Designing a minibinder against a sigma-70 region 4 protein

A tryptophan on one of the target's helices offers its broad ring to a binder, in a site otherwise rich in tyrosines. The target is an RNA polymerase sigma-70 region 4 domain-containing protein from Apilactobacillus kunkeei.

Target sequence: MMSYTVEVDKTNWTRQRIRNAFLNWHRLEETVWTFNYATANELTKGQYQHAKSFFYRLSKLSESQLNLVSYLYYYSLPSEKPTVKDAAKHFGIKESKIKSNLDTIYFVLRSPCLEPSYQLAAEK

Starting minibinder, 75 residues: QRLSAIEALKEFARGAFGDAEDFSDFSDERISSAATREQVVELFELIEFRLFFRHRQRPELLEEFRRLRREFLAQ

The two are predicted to dock like this:
Amino acid sequence: MMSYTVEVDKTNWTRQRIRNAFLNWHRLEETVWTFNYATANELTKGQYQHAKSFFYRLSKLSESQLNLVSYLYYYSLPSEKPTVKDAAKHFGIKESKIKSNLDTIYFVLRSPCLEPSYQLAAEK
Amino acid sequence: QRLSAIEALKEFARGAFGDAEDFSDFSDERISSAATREQVVELFELIEFRLFFRHRQRPELLEEFRRLRREFLAQ
Repeated sequence: MMSYTVEVDKTNWTRQRIRNAFLNWHRLEETVWTFNYATANELTKGQYQHAKSFFYRLSKLSESQLNLVSYLYYYSLPSEKPTVKDAAKHFGIKESKIKSNLDTIYFVLRSPCLEPSYQLAAEK
Repeated sequence: QRLSAIEALKEFARGAFGDAEDFSDFSDERISSAATREQVVELFELIEFRLFFRHRQRPELLEEFRRLRREFLAQ
């Protein structure tokens, strides 16, 4: 996999790139957990910058937004990905509201985030 | 300042994650590898998100960590 360090940190992400990050969430998390600044090379630095950018973008989400995407992509079994219909049942809201919430989430995650927002704890 | 922050992060991690359930999240080696202020800031940011995302049942840890981060940034 090529490094996208410069592009990843400072550009808008496409919807497909965001979806790919969701589908690789556990791997990106492991990348952040195991990264060692002292032993890193150009490849591992690029992988770290990509993963870090994903988590900085996630920090812009509200708790309810994070709950929705983690239900769909993080806590799901790889072979049993939930659908929008499943999410609607799980959260007790209409499918159209789930779709609207997802569109908002993708819009929020599109923009570059060079520092975490810390807005995650503000929604109460 | 950096060395003090590194030791403070290690001490927090041992107290917060020293229970068997979360001990392997961030190793002392991972934390100690941060050589610059920017890298230490990154560690604070990533640990805070982890506490928020994975450890919601212990909100006192997040509040304690935010105080530690604030003290570090004031230096």

The binder meets this tryptophan, Trp33, and the surrounding surface mainly through its helices 2 and 3. All structures and binding effects here are computed, not measured. Each design is compared with the parent, the best design so far. Residues belong to the binder unless marked as the target's.

1. Glu42Asp and Phe53Ile alter helix 3. Glu42 hydrogen-bonds to target Tyr37 and Tyr48 and pairs with target Lys52; Phe53 lies against target Trp25, Leu66, Ser70 and Tyr74. Together, the mutations are predicted to reduce affinity. Asp42 keeps those polar bonds but loses packing, and Ile53 leaves target Ser70. Either smaller side chain may loosen the fit.

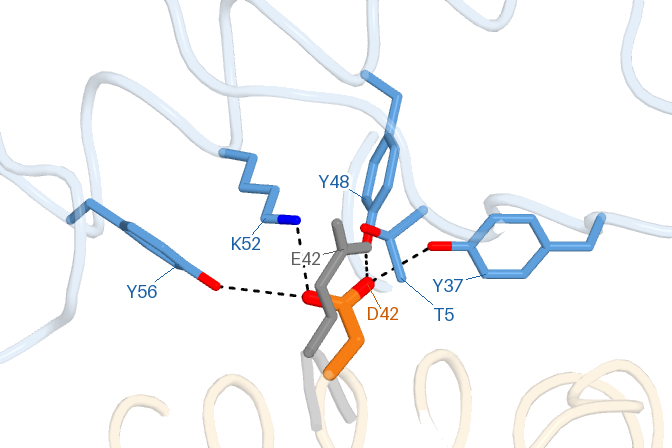
Glu42Asp (old side chain gray, new orange) with target Tyr37, Tyr48, Lys52 and Tyr56 (blue). Only one of the repeated predictions is pictured each time, with dashes for its possible hydrogen bonds; the text counts only contacts that most of the models share.

2. Leu62Arg changes a helix 4 residue with no lasting target contact. If you make this mutation, predicted binding stays put, and the parent is retained. The arginine also finds no stable partner, which probably explains the indifference.

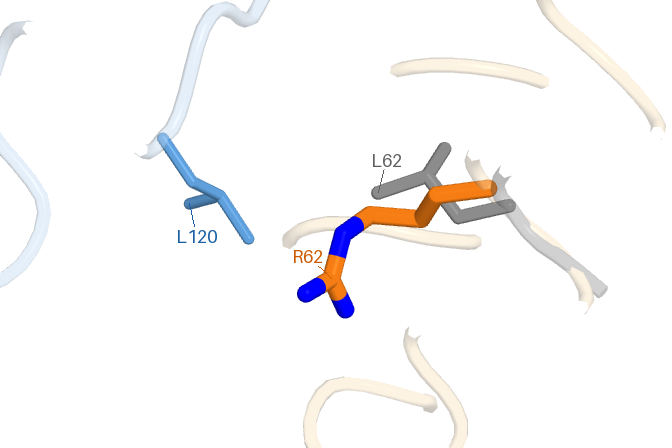
Leu62Arg with target Leu120.

3. Arg30Phe in helix 2 accompanies Glu48Ile in helix 3. Arg30 hydrogen-bonds to the target backbone at Val32 and Phe35, while Glu48 touches target Tyr118. The prediction is a steep decline from the parent. Phe30 rests against target Val32 and Trp33, and Ile48 disengages. A phenyl ring cannot replace arginine's hydrogen bonds, though either mutation could be responsible.

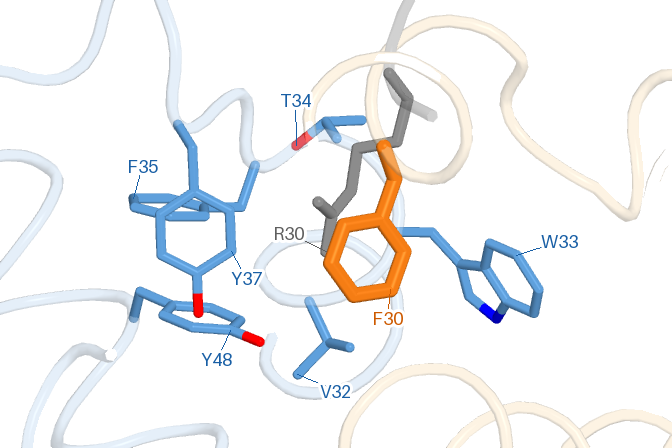
Arg30Phe with target Val32, Trp33 and Phe35.

4. Ser33Ala changes a helix 2 serine that touches target Asn36 and hydrogen-bonds to the backbone of target Tyr37. It is predicted to reduce affinity sharply. Alanine only grazes this target loop, suggesting that the position needs a polar group.

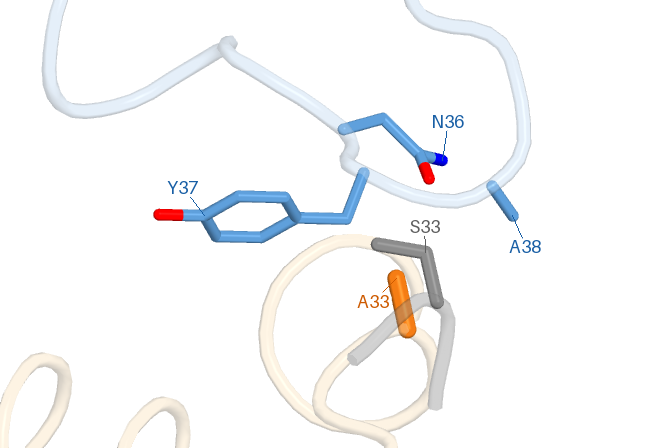
Ser33Ala with target Asn36, Tyr37 and Ala38.

5. Gln39Asn shortens a helix 3 residue lying against target Tyr37. With this mutation, predicted binding goes down. Asn39 keeps that contact and bonds to the backbone of target Tyr4, while binder Glu29 loses its hydrogen bond to target Asn36. This exchange does not clearly explain the decline.

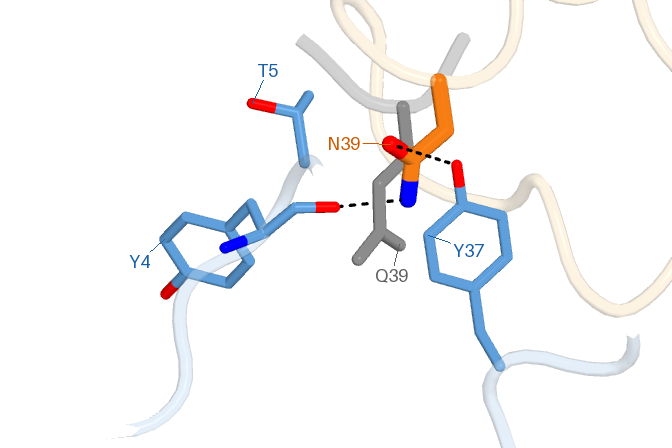
Gln39Asn with target Tyr4, Thr5 and Tyr37.

6. Ser33His puts a ring where serine meets target Asn36 and Tyr37. Computed affinity declines from the parent's. Histidine hydrogen-bonds to target Asn36 and touches target Ala38 but leaves the tyrosine. Although polar, it may be too bulky here.

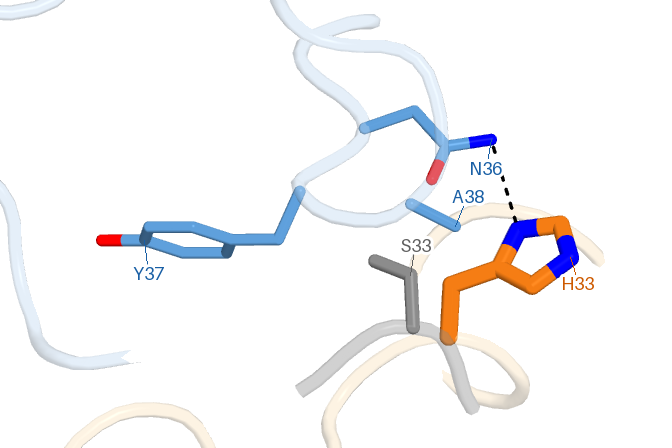
Ser33His with target Asn36, Tyr37 and Ala38.

7. Phe49Leu and Arg54His both sit in helix 3. Phe49 contacts target Phe55, Leu58, Ser59, Leu66 and Leu120; Arg54 forms a salt bridge with target Glu29 and a hydrogen bond with target Tyr74. The pair is predicted to enhance affinity, and this design becomes the parent. Leu49 settles against target Tyr56 and Pro116, His54 hydrogen-bonds to both of arginine's partners, and helix 2 gains bonds to the backbone of target Trp33. Smaller side chains may seat the binder better, but neither mutation can be credited alone.

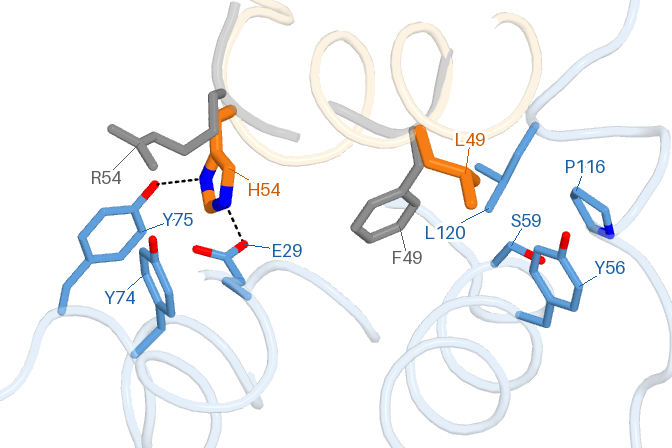
Phe49Leu and Arg54His with target Glu29, Tyr56, Tyr74 and Pro116.

8. Leu49Met replaces the leucine touching target Tyr56 and Pro116. If you make it, modelled binding holds level, so leucine stays. Methionine also reaches target Phe55, Ser59 and Tyr118, but the bonds to the backbone of target Trp33 disappear. Gains and losses may cancel.

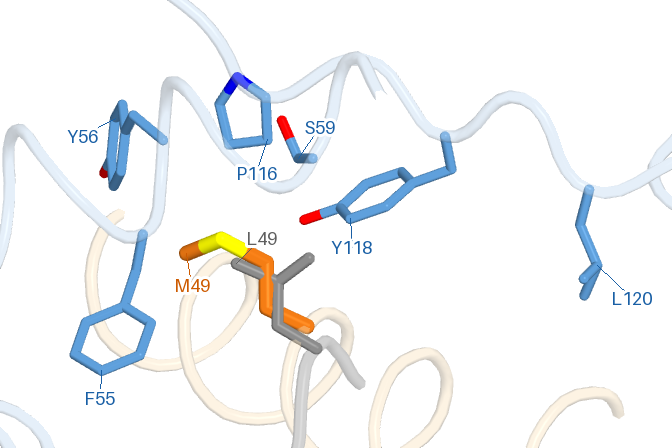
Leu49Met with target Phe55, Tyr56, Pro116 and Tyr118.

9. Ser33Thr adds a methyl group to the serine beside target Asn36 and Tyr37. The prediction shows no real departure from the parent, which is kept. Threonine touches only target Asn36, so serine's backbone hydrogen bond appears dispensable if the residue remains small and polar.

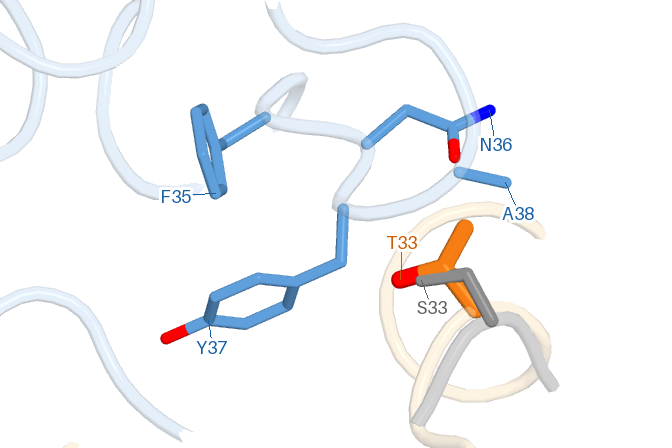
Ser33Thr with target Phe35, Asn36 and Tyr37.

10. Ser33Asn offers an amide to serine's same partners, target Asn36 and Tyr37. It is predicted to enhance affinity and is carried forward. Asn33 touches just target Asn36; elsewhere, Arg30 bonds to target Tyr48, Glu38 meets target Tyr4, and Glu42 nestles against target Tyr37. A compact polar group seems to suit the loop, although threonine's similar contacts leave the gain partly unexplained.

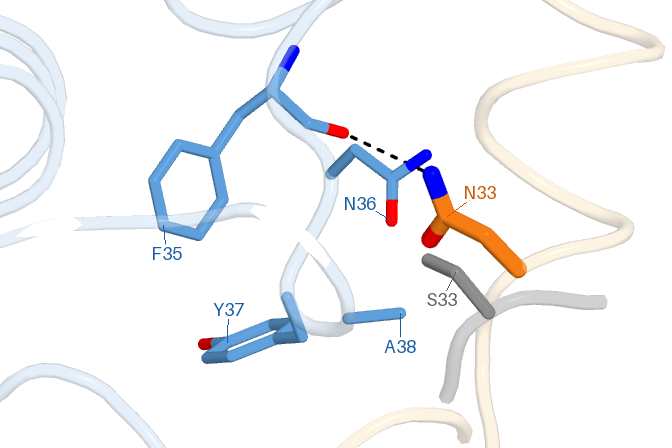
Ser33Asn with target Phe35, Asn36 and Tyr37.

11. Arg56Pro is combined with Leu62Arg. Arg56, in the loop after helix 3, forms a salt bridge with target Glu63 and a hydrogen bond with target Asn67; Leu62 has no regular partner. If you make both, predicted binding goes down. The binder shifts, with Pro56 merely brushing target Tyr75 and Arg62 skimming target Glu63. Losing the loop's polar bonds is a plausible cause.

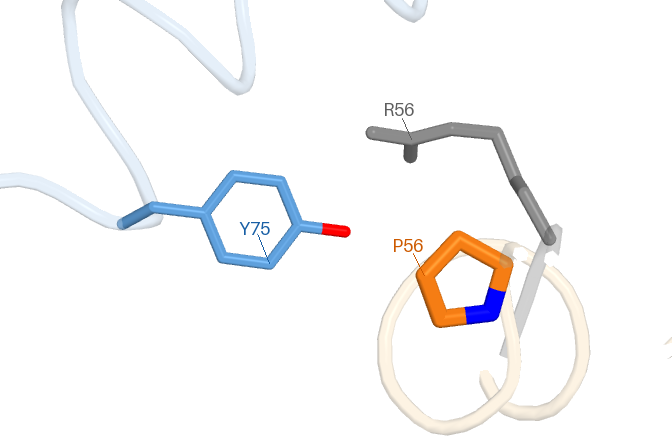
Arg56Pro with target Tyr75, the old binder superimposed on the new pose.

12. Asn33Tyr enlarges the residue resting on target Asn36. Expected affinity falls below the parent's. Tyrosine keeps that neighbour, so the contacts offer little explanation, but as with histidine, a ring may be too large.

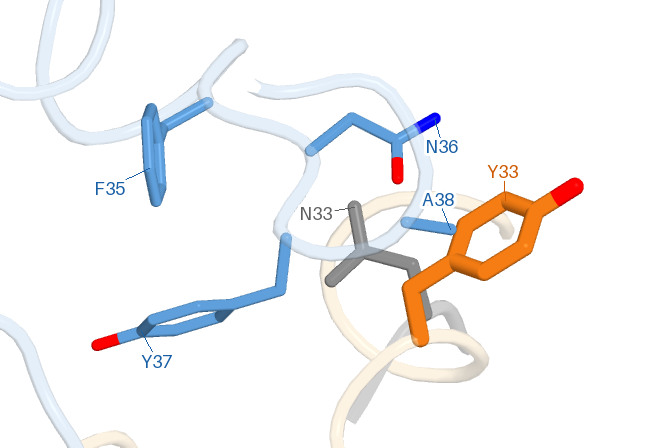
Asn33Tyr with target Asn36, Tyr37 and Ala38.

13. Glu42Pro comes with Arg70Leu. Glu42 sits among target Thr5, Tyr37, Tyr48 and Lys52, whereas Arg70 in helix 4 makes no persistent contact. The mutations are predicted to reduce affinity greatly, and the binder cannot be placed reliably. Proline removes the carboxylate and may distort helix 3, making it the likelier cause, though it is not tested alone.

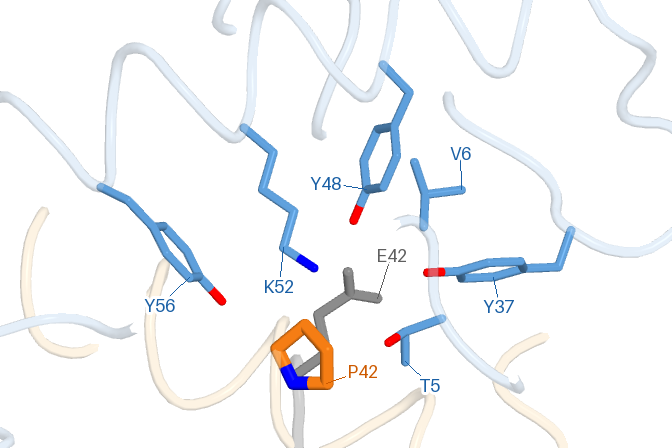
Glu42Pro, overlaid on the parent's pose, with target Tyr37, Tyr48 and Lys52.

14. Glu38Leu and Leu49Ala change helix 3, where Glu38 touches target Tyr4 and Leu49 now contacts target Phe55, Tyr56, Pro116 and Tyr118. With both in place, predicted binding drops steeply. No trustworthy complex emerges. Alanine may leave the hydrophobic patch unfilled, but Glu38Leu could also contribute.

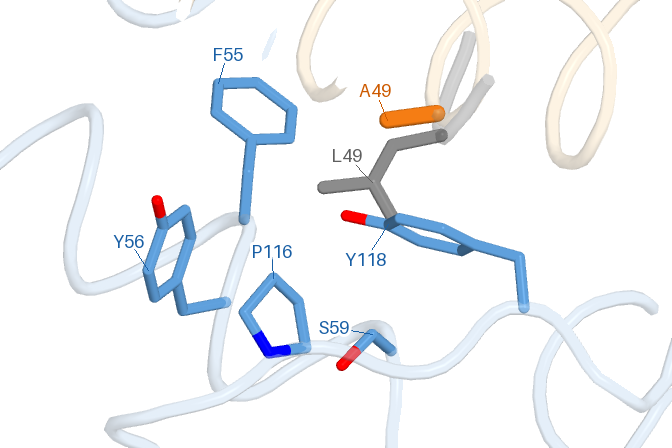
Leu49Ala with target Phe55, Tyr56, Pro116 and Tyr118.

15. Phe23Ile in helix 2 is paired with Glu42Gln. Phe23 leans on target Trp33, and Glu42 bonds to target Tyr37, Tyr48 and Lys52. The computed result is a large decline, with the binding geometry uncertain. Losing the charge that pairs with lysine, the ring beside tryptophan, or both may account for it.

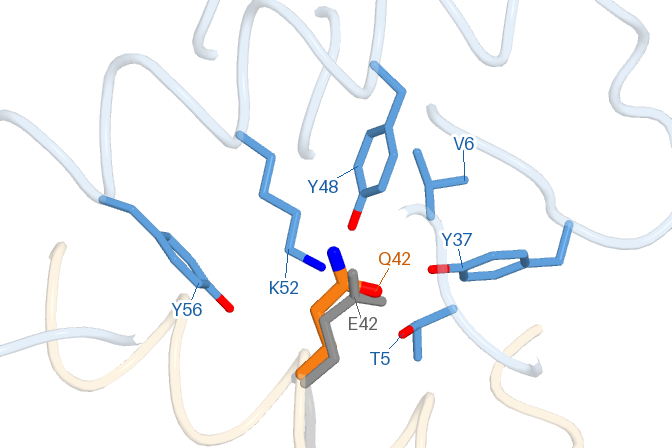
Glu42Gln, overlaid on the parent's pose, with target Tyr37, Tyr48 and Lys52.

16. Gln39Trp and Leu46Val lie in helix 3. Gln39 touches target Tyr37 and bonds to the backbone of target Tyr4; Leu46 covers target Val32 and Trp33. The pair is predicted to reduce affinity severely, and no dependable arrangement is found. Tryptophan might crowd its neighbours, while valine might fall short of leucine's partners.

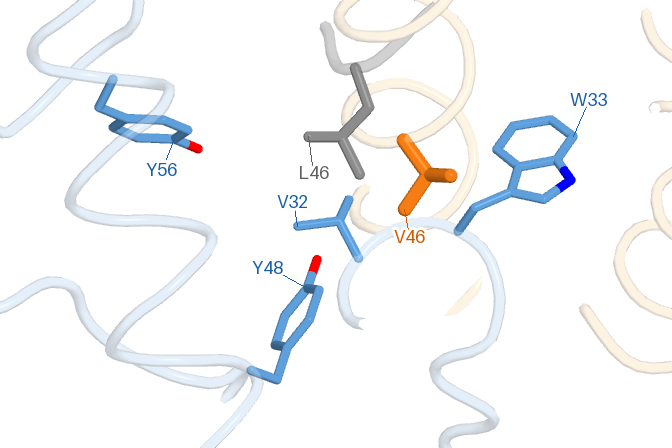
Leu46Val with target Val32, Trp33 and Tyr48.

17. Arg56Pro, now alone, replaces the arginine bonded to target Glu63 and Asn67. If you make it, predicted binding goes far down. Proline hardly reaches target Glu63, and Glu45 and Leu49 both leave target Pro116. The arginine probably anchors this end of the interface, though proline's rigidity may also hurt. The milder decline in design 11 could reflect its shifted placement.

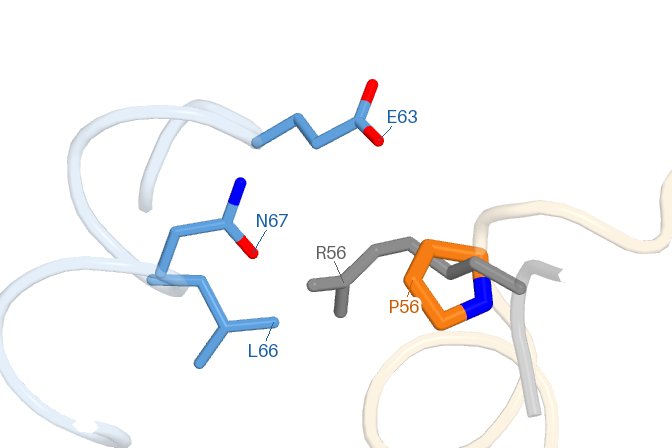
Arg56Pro with target Glu63, Leu66 and Asn67.

18. Thr36Leu, in the loop before helix 3, accompanies Ile47Phe within that helix. Thr36 touches target Tyr4, and Ile47 touches target Trp33. The prediction is a large decline from the parent. Both new residues keep those partners, but Leu46 loses target Trp33 and His54 loses a hydrogen bond to target Tyr75. Added bulk at either position may disturb the fit.

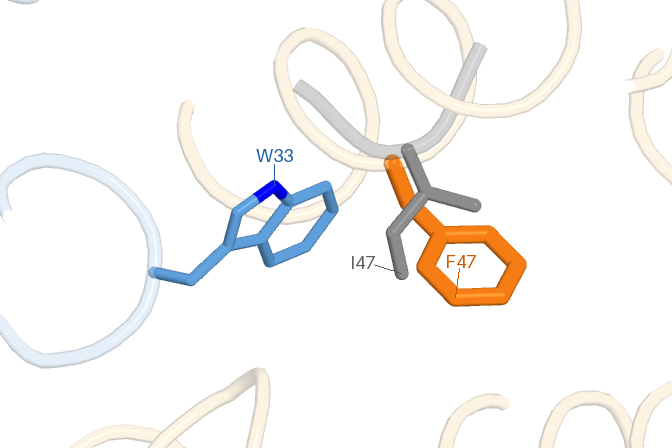
Ile47Phe with target Trp33.

The best design overall is design 10, carrying Ser33Asn, Phe49Leu and Arg54His. It is predicted to bind better than the start, with a confidently modelled interface.

Final sequence: QRLSAIEALKEFARGAFGDAEDFSDFSDERISNAATREQVVELFELIELRLFFHHRQRPELLEEFRRLRREFLAQ

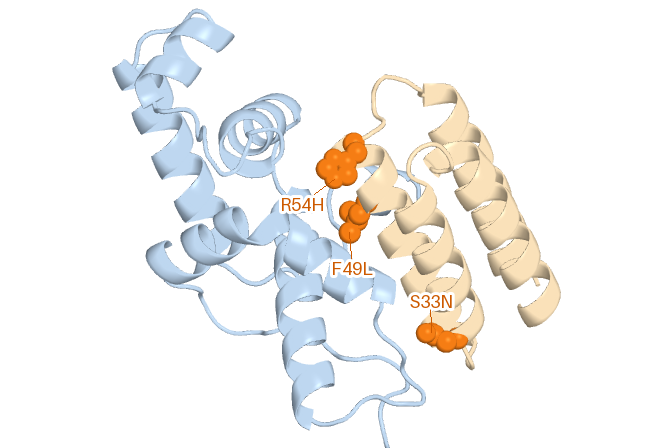
The final complex, target pale blue and binder pale orange, with side chains changed from the start as orange spheres.

The predictions favor a binder whose helix 3 presents a hydrophobic middle between polar anchors. Leu46 and Ile47, with Phe23 from helix 2, gather around target Trp33. Position 49 takes leucine or methionine against target Tyr56 and Pro116, and Phe53 covers target Phe55, Leu58 and Leu66. On one side, Glu42 engages target Lys52 and two tyrosines, while Arg30 bonds to the target backbone. On the other, His54 meets target Glu29, and Arg56 pairs with target Glu63.

Single mutations give the firmest guidance: the predictions prefer a compact polar residue at binder position 33, ideally asparagine, and disfavor alanine or rings there, asparagine at 39 and proline at 56. Paired mutations suggest, less certainly, that one should avoid replacing Arg30 or Glu42, shrinking the hydrophobic residues at 23, 46 and 53, trimming 49 to alanine, or adding bulk at 36, 39 and 47.